Q: What is the target?

A: It is a UPF0033 domain-containing protein from the Terrabacteria group, possibly just one domain of it.

Q: Here is the target sequence: MVVELDLRGSICPGPTVETLAVLKALPPGGRLTVITDYPPARQTIPRLVEQRRCSWRITEDDGKTFHMEIVKGG

And here is the starting minibinder, 87 residues long: GPPLPPGGYLRLNMETFFALNPGGMDFYLEALAELIEDANLRELKAIRREMRRMLRTEDLTPKQAETLRKLIRRAEERIEEKERAAQ

In silico complex, binder last:
């Protein structure tokens, strides 16, 4: 299952808190795609998820809105 | 991206996340607790403002409200520490 979380319009502290909250609800190996238009999230979400043994990659990016796929580690 | 099959993807916003996950607010409170410990002053003030709004407007259990009040006090402590250090 792939979960897509639409966070467009959310700004500090929303994108980081919301991403972490949904990640906590996923089992290990769970996949989350975050959709956001908040520019600082490009740096803050990777830092957050790497600290928690998750991997990440940007899958779509039109310069305003980007999609980030996160895979929850075990 | 891949096609959107009916059973292959679940698209959420935060409202739907909370509706589908009974423990979702508890996960949200845990996330707040972790972020309060790493946040800079600007982020702490934003987090405090959000938590105060939640206490006024969200339908929280008594335990969740107690947890949120403790988190607000913790954020206030960290704000005070950082403002004092900046003197």
């Amino acid at each position: 299952m792939v979960v897509e979380l639409d966070l467009r319009g959310s700004i500090c502290p929303g994108p980081t808190v919301e991403t972490l909250a949904v990640l906590k609800a996923l089992p290990p190996g769970g996949r989350l795609t975050v959709i956001t238009d908040y520019p600082p999230a490009r740096q803050t979400i990777p830092r957050l998820v790497e600290q928690r043994r998750c991997s990440w990659r940007i899958t779509e990016d039109d310069g305003k809105t980007f999609h980030m796929e996160i895979v929850k580690g075990g | 991206g891949p096609p959107l099959p009916p059973g292959g993807y679940l698209r959420l916003n935060m409202e739907t996340f909370f509706a589908l996950n009974p423990g979702g607010m508890d996960f949200y409170l845990e996330a707040l607790a972790e972020l309060i410990e790493d946040a800079n002053l600007r982020e702490l003030k934003a987090i405090r403002r959000e938590m105060r709004r939640m206490l006024r407007t969200e339908d929280l259990t008594p335990k969740q409200a107690e947890t949120l009040r403790k988190l607000i006090r913790r954020a206030e402590e960290r704000i005070e520490e950082k403002e004092r250090a900046a003197q």

Where do they meet?

A: The binder's strand pairs with the target's first strand through backbone hydrogen bonds to V2, E4 and D6. The binder's helices cover a target helix carrying V17, L20, A21 and K24. All structures here are computed, and each mutation's effect is inferred from the modelled interface rather than measured.

Q: With that binder as the baseline, what does Y9W do?

A: It is predicted to be neutral, so the baseline stays. On the binder's strand, either aromatic ring lies against target V2 and E4. Binder L10 loses its contact with target M1, at no apparent cost.

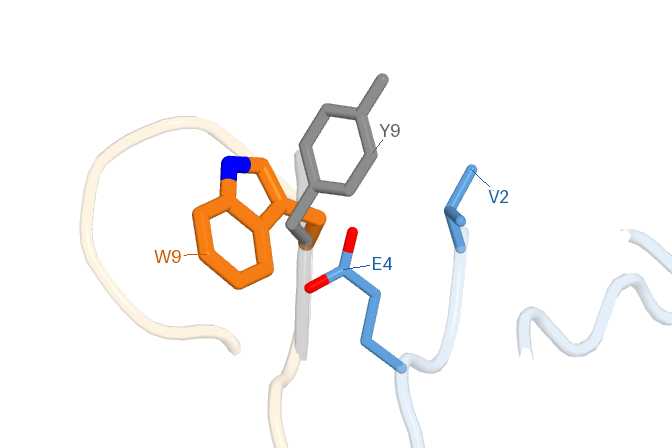
Y9W beside target V2 and E4, with the old side chain gray, the new one orange and target residues blue. Dashes in these pictures mark polar contacts in a single prediction; the text follows the consensus of the predictions, so the two can differ.

Q: What about L12I?

A: That is a predicted gain, and it becomes the baseline. This strand residue keeps its backbone bonds to target E4 and D6 and its contact with V3, and now touches L5. Binder R11 also reaches target I35. Isoleucine's branched shape suits strands, which may help here.

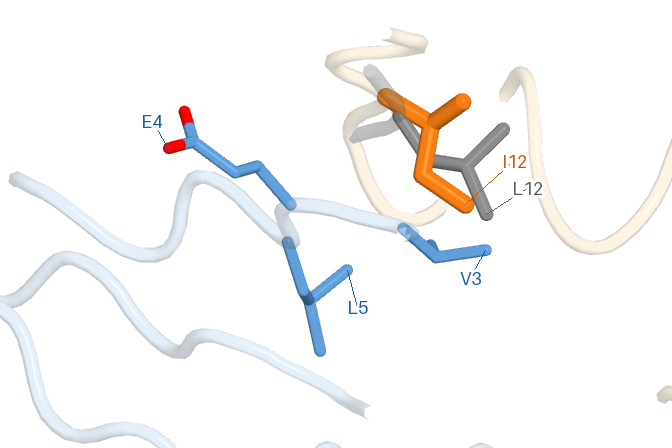
L12I with target V3, E4 and L5.

Q: And I12L together with A31K?

A: The pair brings a large predicted loss and is dropped. In the baseline, binder I12 touches target V3 and L5, while A31, on the binder's second helix, sits against target L20 and A21. The mutant cannot be placed reliably. Lysine may not fit where alanine does, but this design does not separate the mutations.

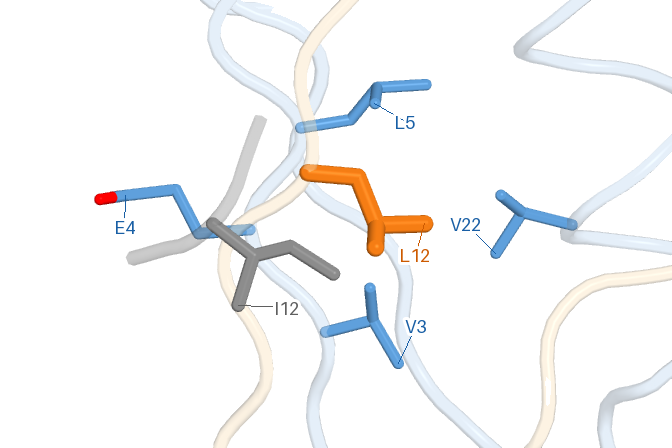
I12L with target V3, E4, L5 and V22.

Q: How does I47L fare?

A: It is predicted to be helpful and is carried forward. On the binder's third helix, both side chains touch target P13, and binder A46 now does too. Leucine favors helices and may settle this one better against the proline ring.

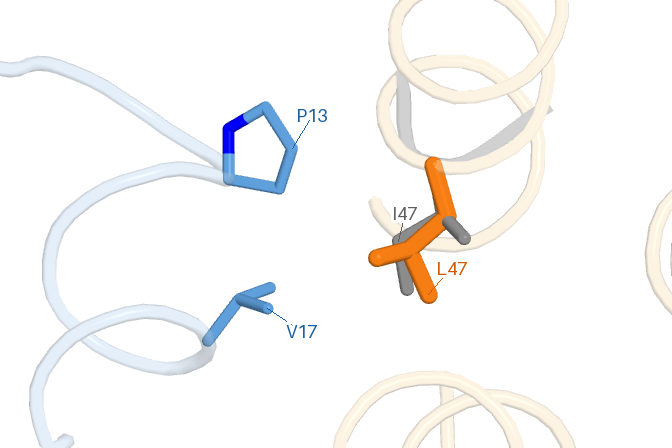
I47L with target P13 and V17.

Q: What happens with A31F?

A: It is predicted to be very harmful, so alanine stays. Its methyl group fits against target L20 and A21, whereas phenylalanine leaves the binder without a dependable placement. The helices probably lie too close to admit a ring.

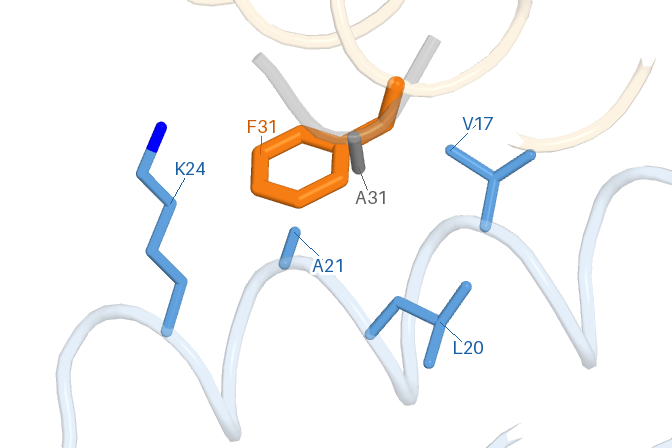
A31F with target V17, L20, A21 and K24.

Q: What about Y9R with D38E?

A: Together they give a predicted gain, and both enter the baseline. Binder residue 9 still lies against target V2 and E4, but the hydrogen bond that tyrosine makes to E4 in the preceding baseline becomes a salt bridge. On the binder's second helix, D38 has no lasting contact, while the longer E38 forms a salt bridge with target R52. Either charge pair, or both, could be responsible.

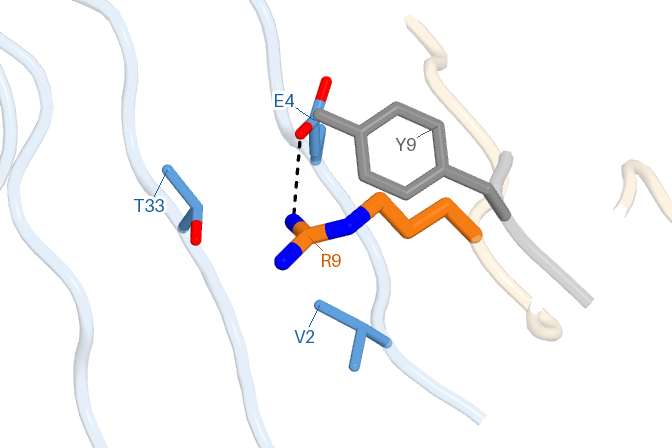
Y9R with target V2, E4 and T33.

Q: And L4F?

A: No real change is predicted, and leucine stays. In the binder's opening loop, L4 touches target M1, while phenylalanine also reaches V3, A25 and L26. The contacts do not explain why this wider hydrophobic packing earns nothing.

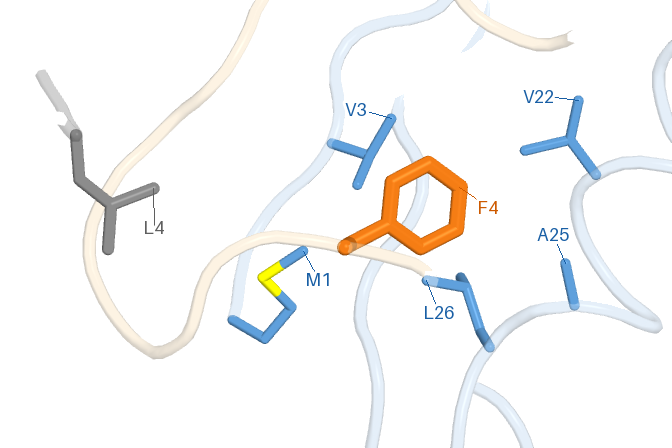
L4F with target M1, V3, V22, A25 and L26, the old binder overlaid on the new pose.

Q: What does F27Y do?

A: It is predicted to be harmless, but is not kept. Either ring on the binder's second helix covers target A21, K24 and A25, so the hydroxyl seems to add little.

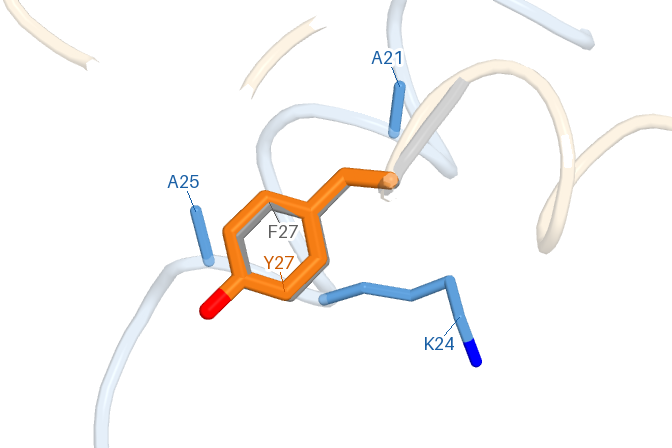
F27Y with target A21, K24 and A25.

Q: How about A31E?

A: The predicted loss is large, and the baseline stands. Alanine's fit against target L20 and A21 gives way to a complex too uncertain to interpret. Designs with a basic, aromatic or acidic residue here all suffer, which points to size more than charge.

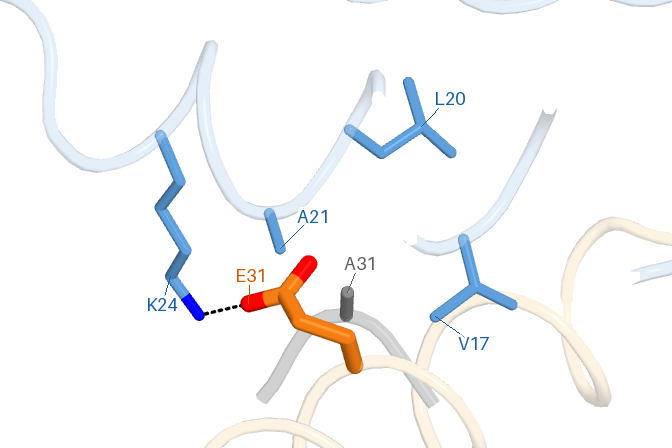
A31E with target V17, L20, A21 and K24.

Q: And L4F combined with L10V?

A: The prediction is about level, so neither is adopted. Binder L4 touches target M1, but F4 finds no stable partner in this design. On the binder's strand, V10 keeps leucine's backbone bonds to target V2 and E4.

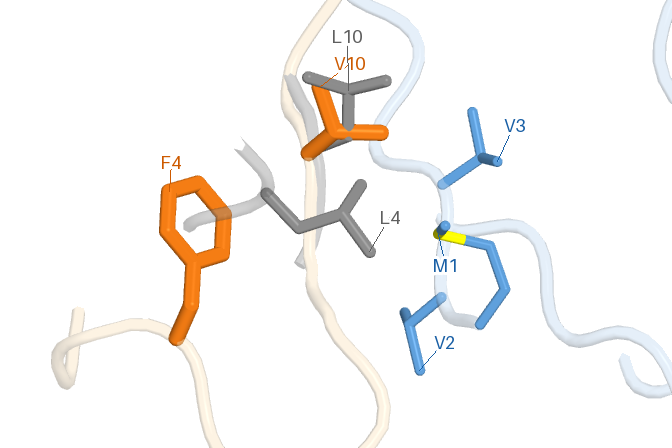
L10V and L4F with target M1, V2 and V3.

Q: What comes of E34H?

A: It is predicted to be very harmful and is discarded. From the binder's second helix, E34 rests on target L20 and forms salt bridges with K24 and R52. Histidine only touches and hydrogen-bonds to R52. Elsewhere, binder L35 gains target L48, and binder A46 loses target P13. A mostly uncharged histidine probably cannot replace an acid between two positive side chains.

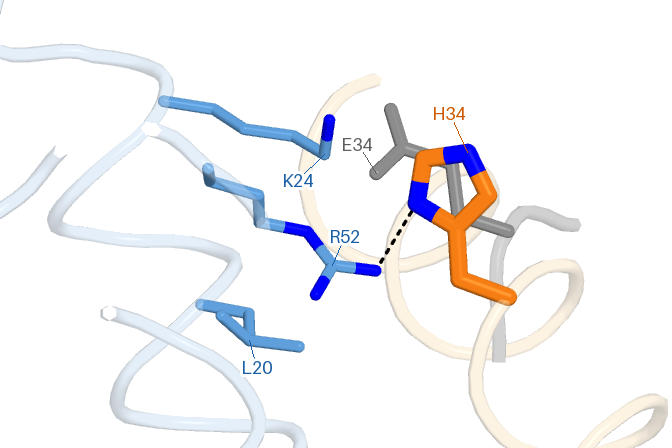
E34H with target L20, K24 and R52.

Q: What about P3L?

A: It makes no appreciable predicted difference, and proline stays. Neither residue at this binder loop position holds a contact with the target.

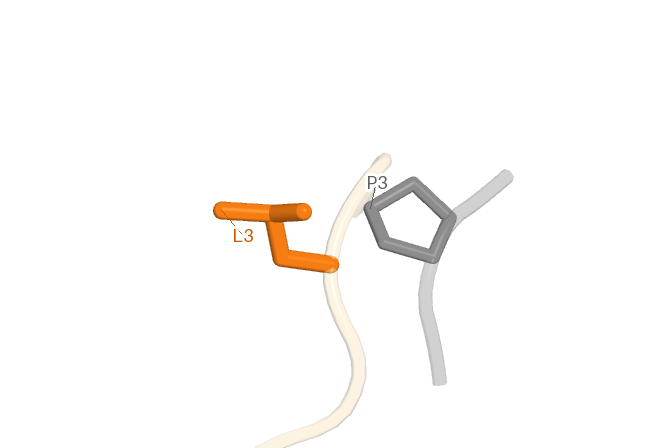
P3L, the old binder overlaid on the new pose, with no target residue near enough to draw.

Q: And L10V alone?

A: It is predicted to be neutral and is left out. Both residues bond to target V2 and E4 through the backbone, which plausibly makes the side chain less important.

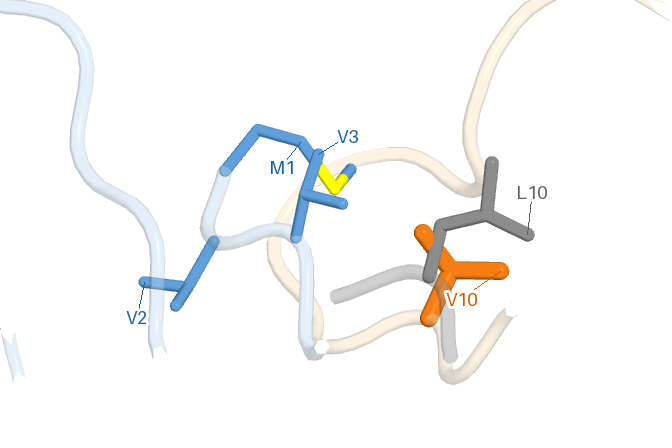
L10V with target M1, V2 and V3.

Q: What does I12L do alone?

A: The reversal is predicted to be harmless, though the baseline keeps isoleucine. Leucine now matches its contacts with target V3 and L5 and its backbone bonds to E4 and D6. Isoleucine's earlier advantage may therefore depend on the surrounding sequence. This also points to A31K as the likely cause of that pair's loss.

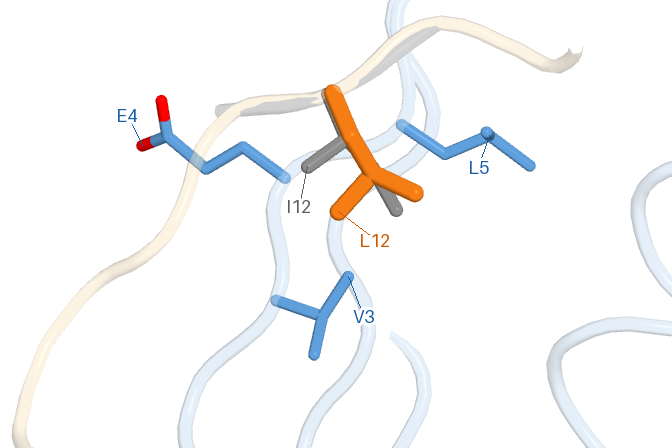
I12L with target V3, E4 and L5.

Q: How does F27V fare?

A: Neither gain nor loss is predicted, so phenylalanine remains. Valine still touches target A21 and K24 but misses A25, suggesting that the ring is dispensable.

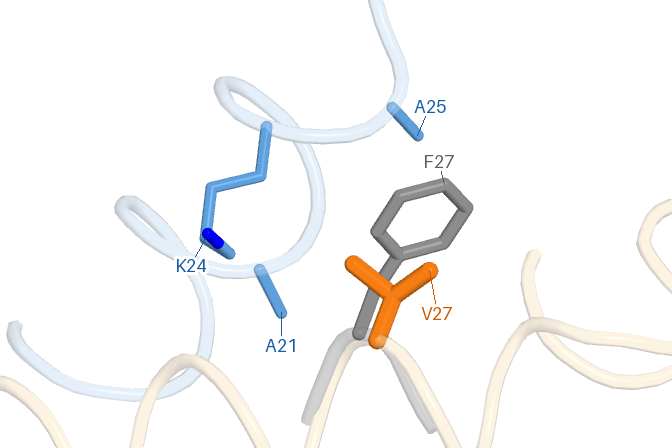
F27V with target A21, K24 and A25.

Q: And R42L?

A: It is predicted to be neutral and is not taken up. At this position on the binder's third helix, neither side chain engages the target consistently.

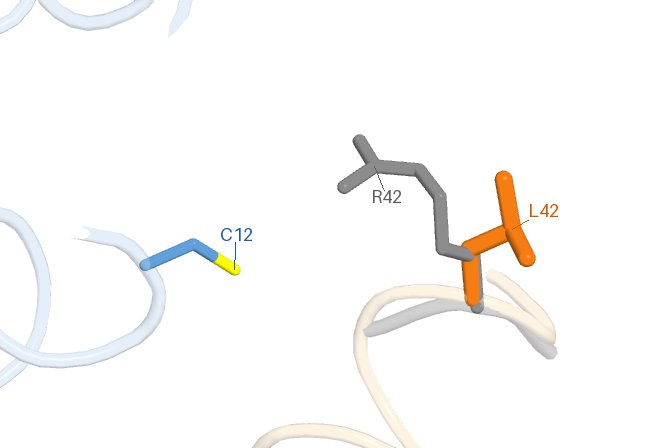
R42L with target C12.

Q: What about L4F with F27Y?

A: The pair leaves the prediction essentially unchanged, as each does alone, and the baseline holds. Binder F4 extends the contact with target M1 to V3, A25 and L26. Binder Y27 covers target A21, K24 and A25, just as phenylalanine does.

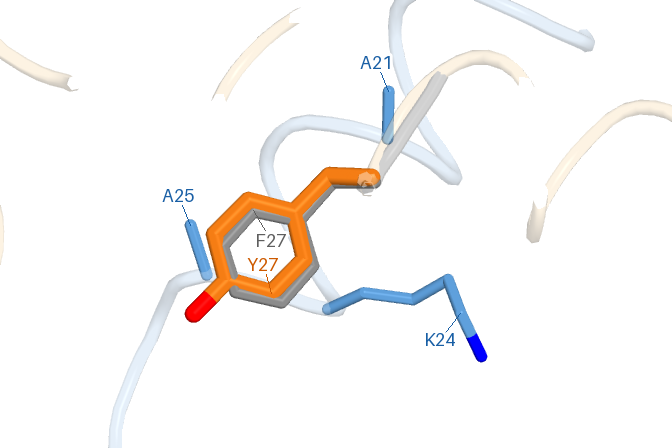
F27Y with target A21, K24 and A25.

Q: Which design is best overall?

A: The one carrying Y9R, L12I, D38E and I47L. It shows a large predicted gain over the start, and its interface is modelled with confidence.

Its sequence is: GPPLPPGGRLRINMETFFALNPGGMDFYLEALAELIEEANLRELKALRREMRRMLRTEDLTPKQAETLRKLIRRAEERIEEKERAAQ

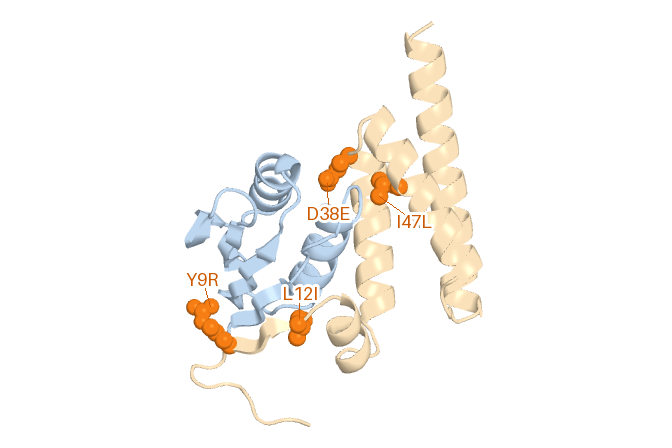
The whole final complex, with the target pale blue, the binder pale orange and side chains that differ from the start as orange spheres.

Q: So what does this target want from a binder?

A: The predictions favor a binder segment at positions 8 to 12 that pairs with the backbone of target V2, E4 and D6. Isoleucine or leucine at 12 covers target V3 and L5, and arginines at 9 and 11 pair with target E4.

Over the target helix, they favor a hydrophobic face with a small residue, alanine, at binder position 31. Binder M14, F17, Y28, L32 and L35 contribute to that face, although no mutation tests them. Leucine is preferred to isoleucine at binder position 47, against target P13.

They also favor acids facing target K24 and R52, most clearly binder E34, flanked by E30 and E38. The benefit of E38 appears only in combination with binder R9, so neither can claim it alone.

Binder positions 3, 4, 10, 27 and 42 tolerate the substitutions tried without a predicted gain, even where contacts are added. The changes to avoid, by these predictions, are a large side chain at 31 and the loss of the negative charge at 34.